Scientist: How does a nanobody cover a greasy helical surface while satisfying the charged groups around it? Ours faces a putative acyl carrier protein from Terriglobia.

Target: MNTVNQEHILTDVLNLLKDLSRDWEYSGEITPDTLIFADLGFESIDAVILASFVQKHYGRPFPFPQLLAEIGQRDTKDLRISELVGFIHQHLNGAAAAGAHS

Starting nanobody: QVQLVESGGGSVQAGGSLRLSCAASGQTSSVDIYGWFRQAPGKEREGVAALLVETGFAYYADSVKGRFTVSLDNAKNTVYLQMNSLKPEDTALYYCAAIEVEILPDGSSSQQAYWGQGTQVTVSA

In silico complex, binder last:
């Protein structure tokens, strides 16, 4: 168990995405600005697989339904990889910080 | 090894409802995700709905949000797709999928998918 910074989380997410997209014909570079749905072409199963990868990788559940609800209220209903990284970072550090204060 | 058998397909008029079932057998305790896919003639297979077994997190294609609901009966190892307000464009062969997910010690990830044979849904105008 370790507190991780956003650079490590970005690396983890990029590796998970490469593994998930192995059969895809996506030829663009995957960067922090890449849009998960519009650029990578994610569908329902891809989003749930990614959520499962993230939860297994960090060993804990994450509030993905809340994230999707926030995305659904945007004009552009999408998520950048950097935003996913920030979401993961917040919930890893927030849980650790909450435990430390209590 | 997971075996999946779909049922509940059929013909219905637009506006109608159907409930698809997917009975899972074999090593079902290792399944992380159940999903429903569909494929219409001449089109690519598309994901319709998926459910993360551990938490019950479900996600839907935009085209079916608010009309379809995925659920799991753990006691029966049976996944359901409740389809309401059906439209002609929902006509397709519907497949159930079971997905096992693993994160290896080196940080790489893998997945193994098992598929049913599909059940036909036909929605007439």
């Amino acid at each position: 168990m370790n507190t991780v910074n956003q650079e490590h989380i970005l690396t983890d997410v990029l590796n998970l995405l490469k593994d998930l997209s192995r059969d895809w014909e996506y030829s663009g570079e995957i960067t922090p600005d890449t849009l998960i749905f519009a650029d990578l072409g994610f569908e329902s199963i891809d989003a749930v697989i990614l959520a499962s990868f993230v939860q297994k990788h960090y060993g804990r559940p994450f509030p993905f339904p809340q994230l999707l609800a926030e995305i659904g209220q945007r004009d552009t209903k999408d998520l950048r990889i950097s935003e996913l990284v920030g979401f993961i970072h917040q919930h890893l550090n927030g849980a650790a910080a909450a435990g430390a204060h209590s | 090894q997971v075996q999946l058998v779909e049922s509940g397909g059929g013909s219905v008029q637009a506006g109608g409802s159907l409930r698809l079932s997917c009975a899972a057998s074999g090593q079902t305790s290792s399944v992380d995700i159940y999903g429903w896919f569909r494929q219409a003639p001449g089109k690519e297979r598309e994901g319709v709905a998926a459910l993360l077994v551990e938490t019950g997190f479900a996600y839907y294609a935009d085209s079916v949000k608010g009309r379809f609901t995925v659920s799991l009966d753990n006691a029966k190892n049976t996944v359901y797709l409740q389809m309401n307000s059906l439209k002609p464009e929902d006509t397709a062969l519907y497949y159930c999928a079971a997905i096992e997910v693993e994160i290896l010690p080196d940080g790489s990830s893998s997945q193994q998918a098992y598929w049913g044979q599909g059940t036909q849904v036909t929605v007439s105008a």

Colleague: It must match both shape and polarity. The structures and binding effects here are computed, not measured. Numbering is sequential along each chain; mutations belong to the nanobody, and the residues they touch to the target.

Scientist: What about I33->L with S108->F? I33, in CDR1, packs against V48, I49 and S52; S108, in CDR3, grazes D19.

Colleague: The design is predicted to bind far worse than the start, with no reliable pose. Leucine's different branching may fit poorly, or phenylalanine may crowd D19.

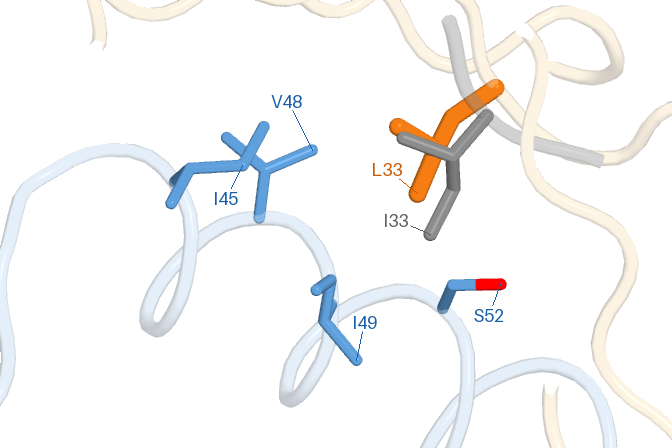
I33->L near target V48, I49 and S52, with the old side chain gray, the new orange and the target blue. These views use one predicted model apiece and draw its polar contacts as dashes; the text counts only contacts that most of the models share.

Scientist: And A50->E with V101->T? A50, in CDR2, meets I45 and V48; V101, in CDR3, meets F53 and K56.

Colleague: The predicted effect is strongly negative, leaving no dependable pose. Burying glutamate against hydrocarbon could be costly, though neither mutation is isolated.

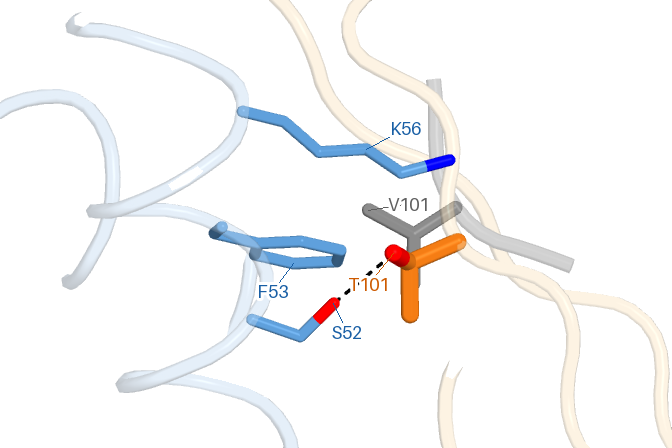
V101->T near target S52, F53 and K56.

Scientist: Take I33->S, E54->R, T55->N and S109->D. Besides I33's packing, CDR2's E54 and T55 brush Q55, while CDR3's S109 hydrogen-bonds to D19 and touches F53.

Colleague: Together they are expected to reduce affinity sharply, and the pose is uncertain. Serine removes nonpolar surface, and aspartate may repel D19.

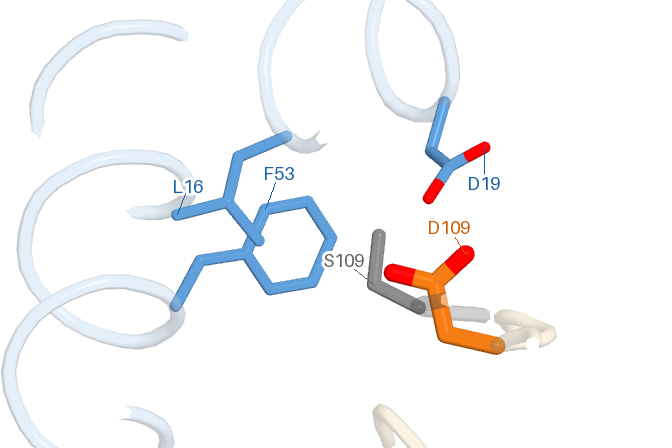
S109->D overlaid on the earlier pose, near target L16, D19 and F53.

Scientist: What of A50->V, against I45 and V48, with E54->L, beside Q55?

Colleague: That is predicted to bind worse, without a trustworthy pose. Even valine may be too big at 50.

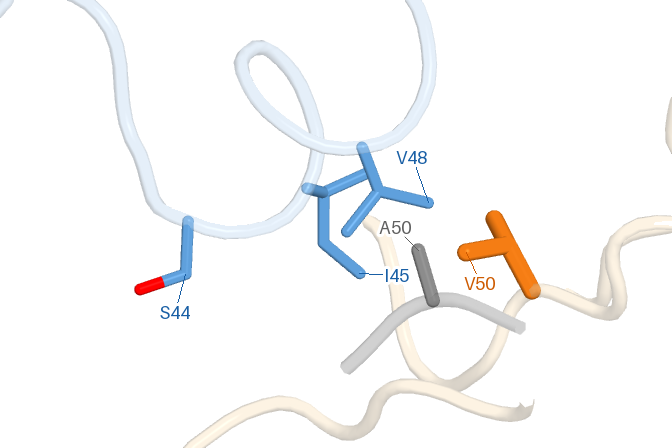
A50->V near target S44, I45 and V48.

Scientist: Suppose I33->V, against V48, I49 and S52, comes with S108->K, near D19?

Colleague: The pair is predicted to be beneficial, giving the best design so far. V33 keeps V48 and I49 but releases S52; K108 only skims D19. A smaller branched residue may fit better, or lysine may complement the acid, but the contacts don't settle it.

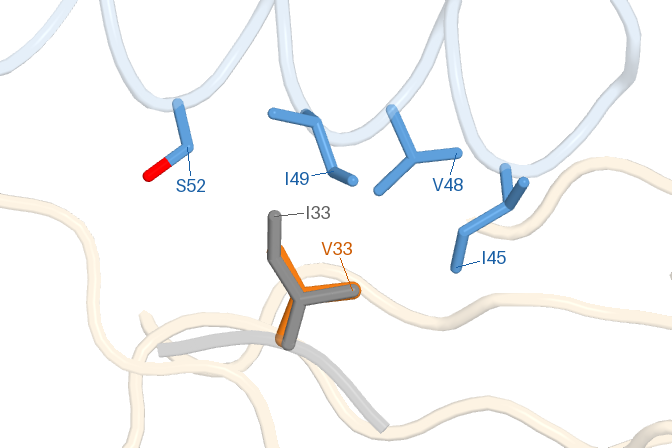
I33->V near target V48, I49 and S52.

Scientist: From there, G35->Y, L51->I, L52->F and Y59->D? G35 grazes I45. In CDR2, L51 grazes V48, L52 meets S52, and Y59 lies against the target's F37, S44, A47 and L68.

Colleague: Predicted binding is much worse, with no convincing pose. Aspartate on a largely nonpolar patch is suspect, as is the added bulk at 35 and 52.

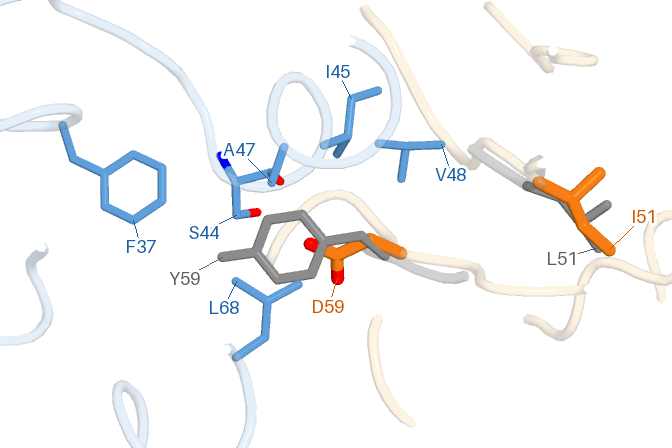
Y59->D and L51->I near target F37, S44, V48 and L68.

Scientist: How about G35->M and A50->W? Both original residues face I45, and A50 also V48.

Colleague: They are predicted to be highly deleterious, and no pose is credible. There is probably little room over I45.

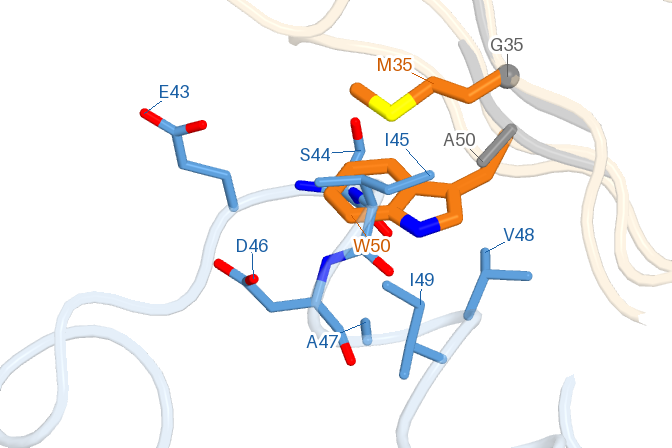
A50->W and G35->M overlaid on the earlier pose, near target I45 and V48.

Scientist: And V101->T with S109->G? V101 packs on F53 and K56, with a backbone hydrogen bond to K56; S109 bonds to D19 and touches F53.

Colleague: These are expected to enhance affinity, and both are kept. T101 retains F53 and the backbone bond while adding hydrogen bonds to S52 and K56. G109 keeps only a backbone bond to D19. Threonine offers valine's shape plus a hydroxyl, which plausibly suits this mixed surface and makes A50->E the likelier culprit earlier.

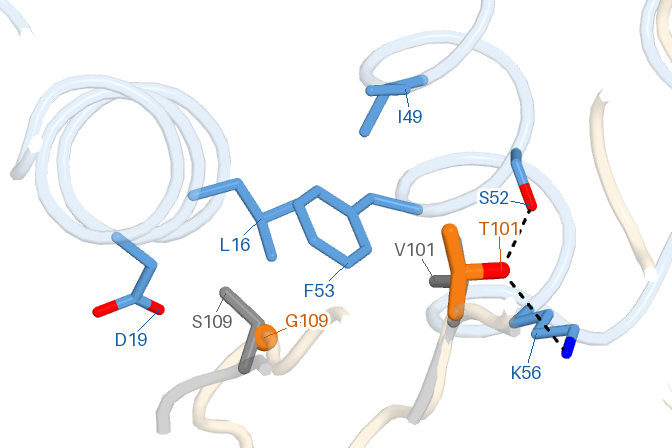
V101->T and S109->G near target D19, S52, F53 and K56.

Scientist: Consider D32->N, L52->F, I103->H and S110->A. CDR1's D32 forms a salt bridge with K56, L52 meets S52, CDR3's I103 packs on F53, K56 and H57, and S110 brushes F53.

Colleague: A large negative effect is predicted, with the pose unresolved. Asparagine cannot make that salt bridge, though any of the four could contribute.

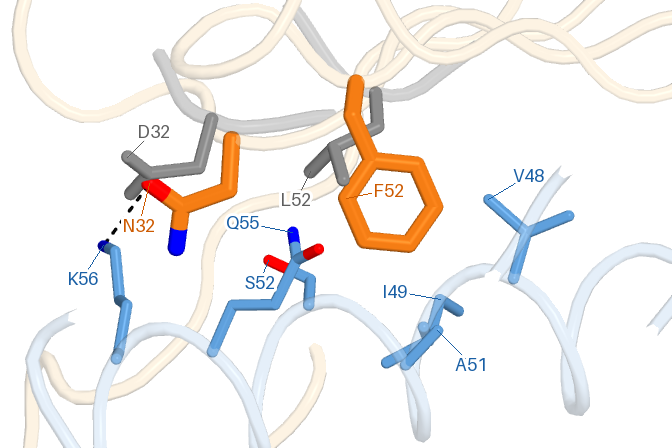
L52->F and D32->N near target S52 and K56.

Scientist: What about L51->I, Y59->W, G109->M and Q111->Y? L51 skims V48, Y59 covers its patch around L68, G109 bonds to D19, and CDR3's Q111 touches I49.

Colleague: This is predicted to bind worse than the best design so far. I51 and W59 keep their partners, M109 packs on L16, D19, L20 and F53, and Y111 moves to F53. However, backbone hydrogen bonds from nanobody 109 to D19 and nanobody A49 to S44 disappear, perhaps offsetting the added packing.

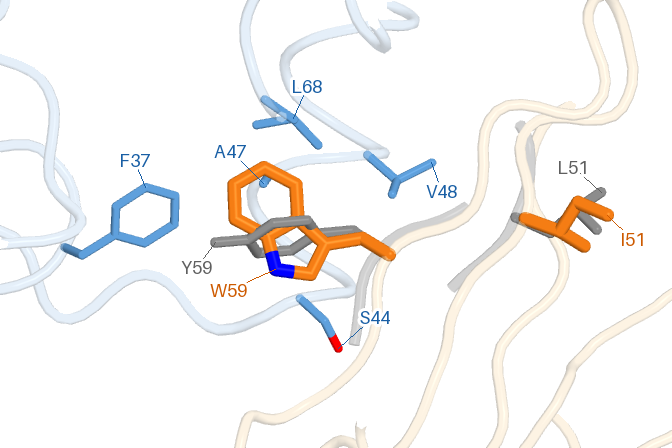
Y59->W and L51->I near target F37, S44, V48 and L68.

Scientist: Then L52->E, T101->S, G107->P and G109->K? L52 meets S52, T101 bonds to S52 and K56, G107 grazes L16, D19 and H57, and G109 bonds to D19.

Colleague: Expected affinity falls steeply, and no pose is secure. Serine lacks threonine's methyl, and replacing two glycines may strain CDR3.

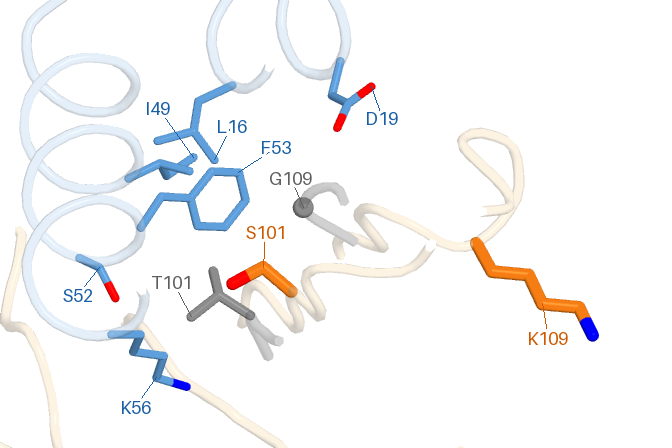
T101->S and G109->K near target D19, S52, F53 and K56.

Scientist: And T101->V, at S52, F53 and K56, with Q111->Y, at I49?

Colleague: The predicted effect is negative. Y111 reaches L20 and hydrogen-bonds to D23, but V101 only packs, and nanobody G109 loses its D19 bond. Those missing hydrogen bonds may explain it.

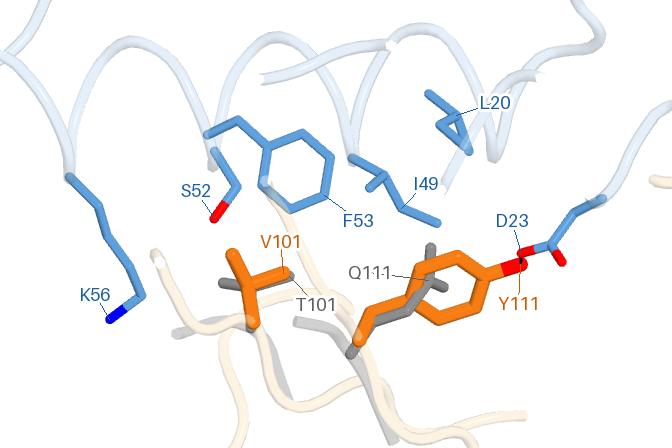
T101->V and Q111->Y near target L20, D23, S52 and K56.

Scientist: Take S29->F, Y59->V, K108->T and Q111->Y. S29, in CDR1, has no lasting contact, Y59 covers its patch, K108 skims D19 and R22, and Q111 touches I49.

Colleague: This is predicted to bind better and becomes the best design so far. F29 still has no steady partner. V59 packs on S44 and V48, T108 on D19, and Y111 on L20, I49 and F53. Nanobody A50 gains S44 and L52 gains V48, although G109 loses its D19 bond. A smaller residue at 59 may let CDR2 settle closer. Y111 also appears in two poorer designs, so no single mutation earns the credit.

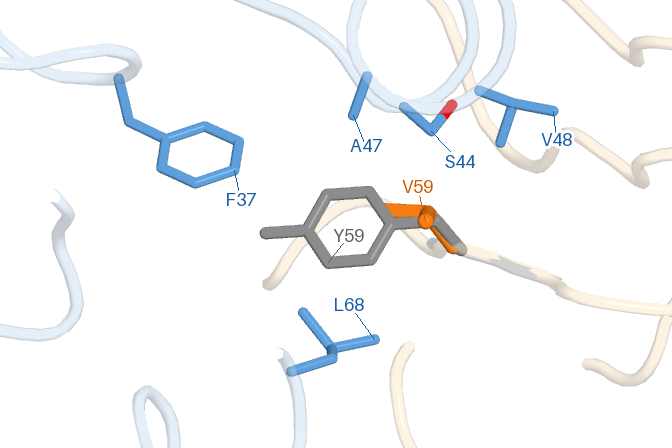
Y59->V near target F37, S44, V48 and L68.

Scientist: What of D32->Y and I103->W? D32 pairs with K56, and I103 rests on F53, K56 and H57.

Colleague: They are expected to reduce affinity greatly, with no reliable pose. Tyrosine forfeits the charge pairing, and tryptophan may be too bulky.

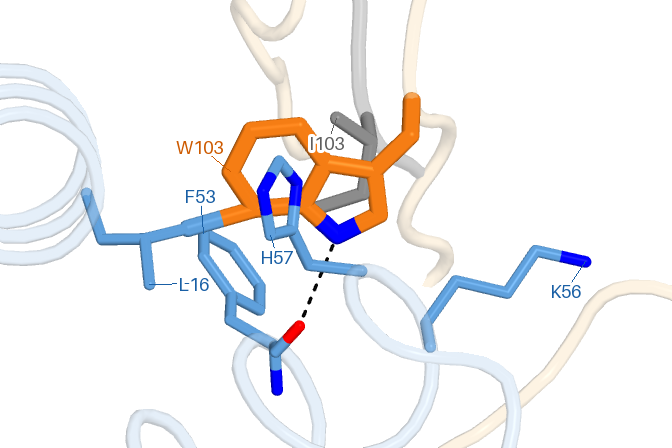
I103->W near target F53, K56 and H57.

Scientist: And I103->V, on that same surface, with Y111->N, on L20, I49 and F53?

Colleague: The pair is predicted to be neutral and isn't adopted. V103 trades K56 for L16, N111 only brushes its partners, and nanobody T108 leaves D19. The ring at 111 seems dispensable, unless V103 compensates.

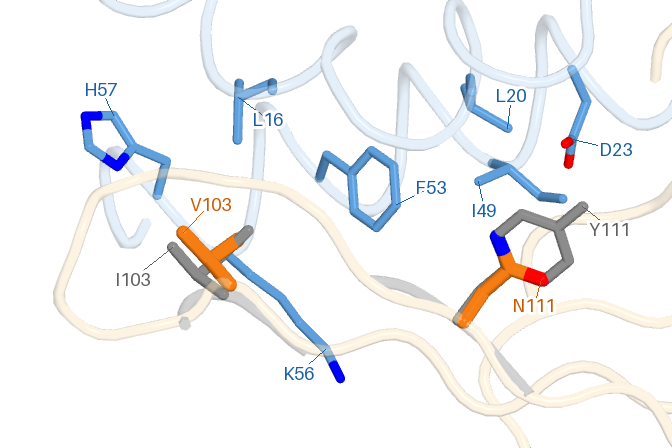
I103->V and Y111->N near target L16, L20, I49 and F53.

Scientist: How about V33->E and E102->Y? V33 packs on V48 and I49; CDR3's E102 grazes F53 and K56.

Colleague: They are predicted to be deleterious. E33 keeps V48 and hydrogen-bonds to I49's backbone, while Y102 skims F53. Nanobody V59 gains I45 and G109 bonds to L16's backbone, but A50, I99 and Y111 each lose a packing contact. A charge on this nonpolar patch may unsettle the fit.

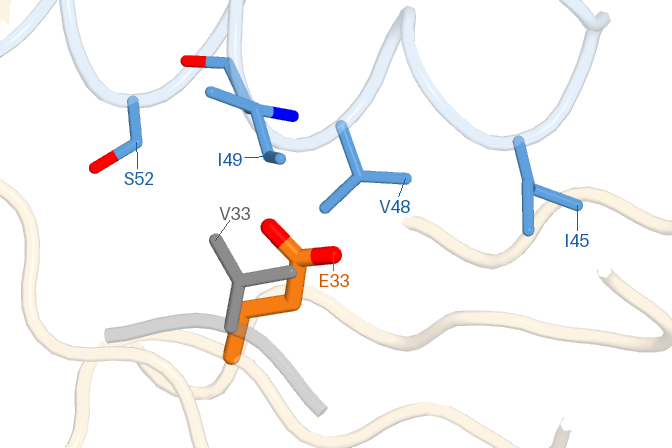
V33->E near target V48, I49 and S52.

Scientist: Which design is best overall?

Colleague: The one carrying S29->F, I33->V, Y59->V, V101->T, S108->T, S109->G and Q111->Y. It is predicted to bind far better than the start, with a confidently modelled interface.

Final nanobody: QVQLVESGGGSVQAGGSLRLSCAASGQTFSVDVYGWFRQAPGKEREGVAALLVETGFAVYADSVKGRFTVSLDNAKNTVYLQMNSLKPEDTALYYCAAIETEILPDGTGSYQAYWGQGTQVTVSA

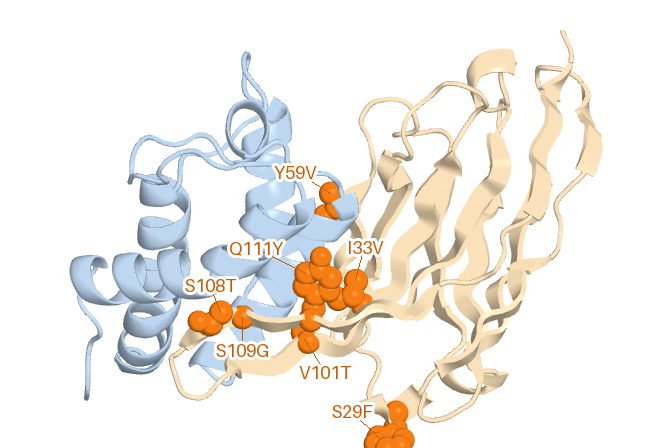
The final complex, with the target pale blue, the nanobody pale orange and the mutated side chains as orange spheres.

Scientist: So what does this target want?

Colleague: The predictions favor compact nonpolar side chains at nanobody 33, 50, 52 and 59, around the target's I45, V48 and I49. Nanobody F37 and I99 extend that packing, and F57 covers A51, F64, P65 and L68. Toward the target's F53 and K56, they favor aspartate at 32 for the salt bridge, threonine at 101 for packing and hydrogen bonds, and isoleucine or valine at 103. Glycine suits 109, while tyrosine at 111 appears optional. Though these lessons come from combined mutations, the predictions argue against bulk at 35, 50, 52 or 103, acids on the nonpolar patch, and losing the charge at 32.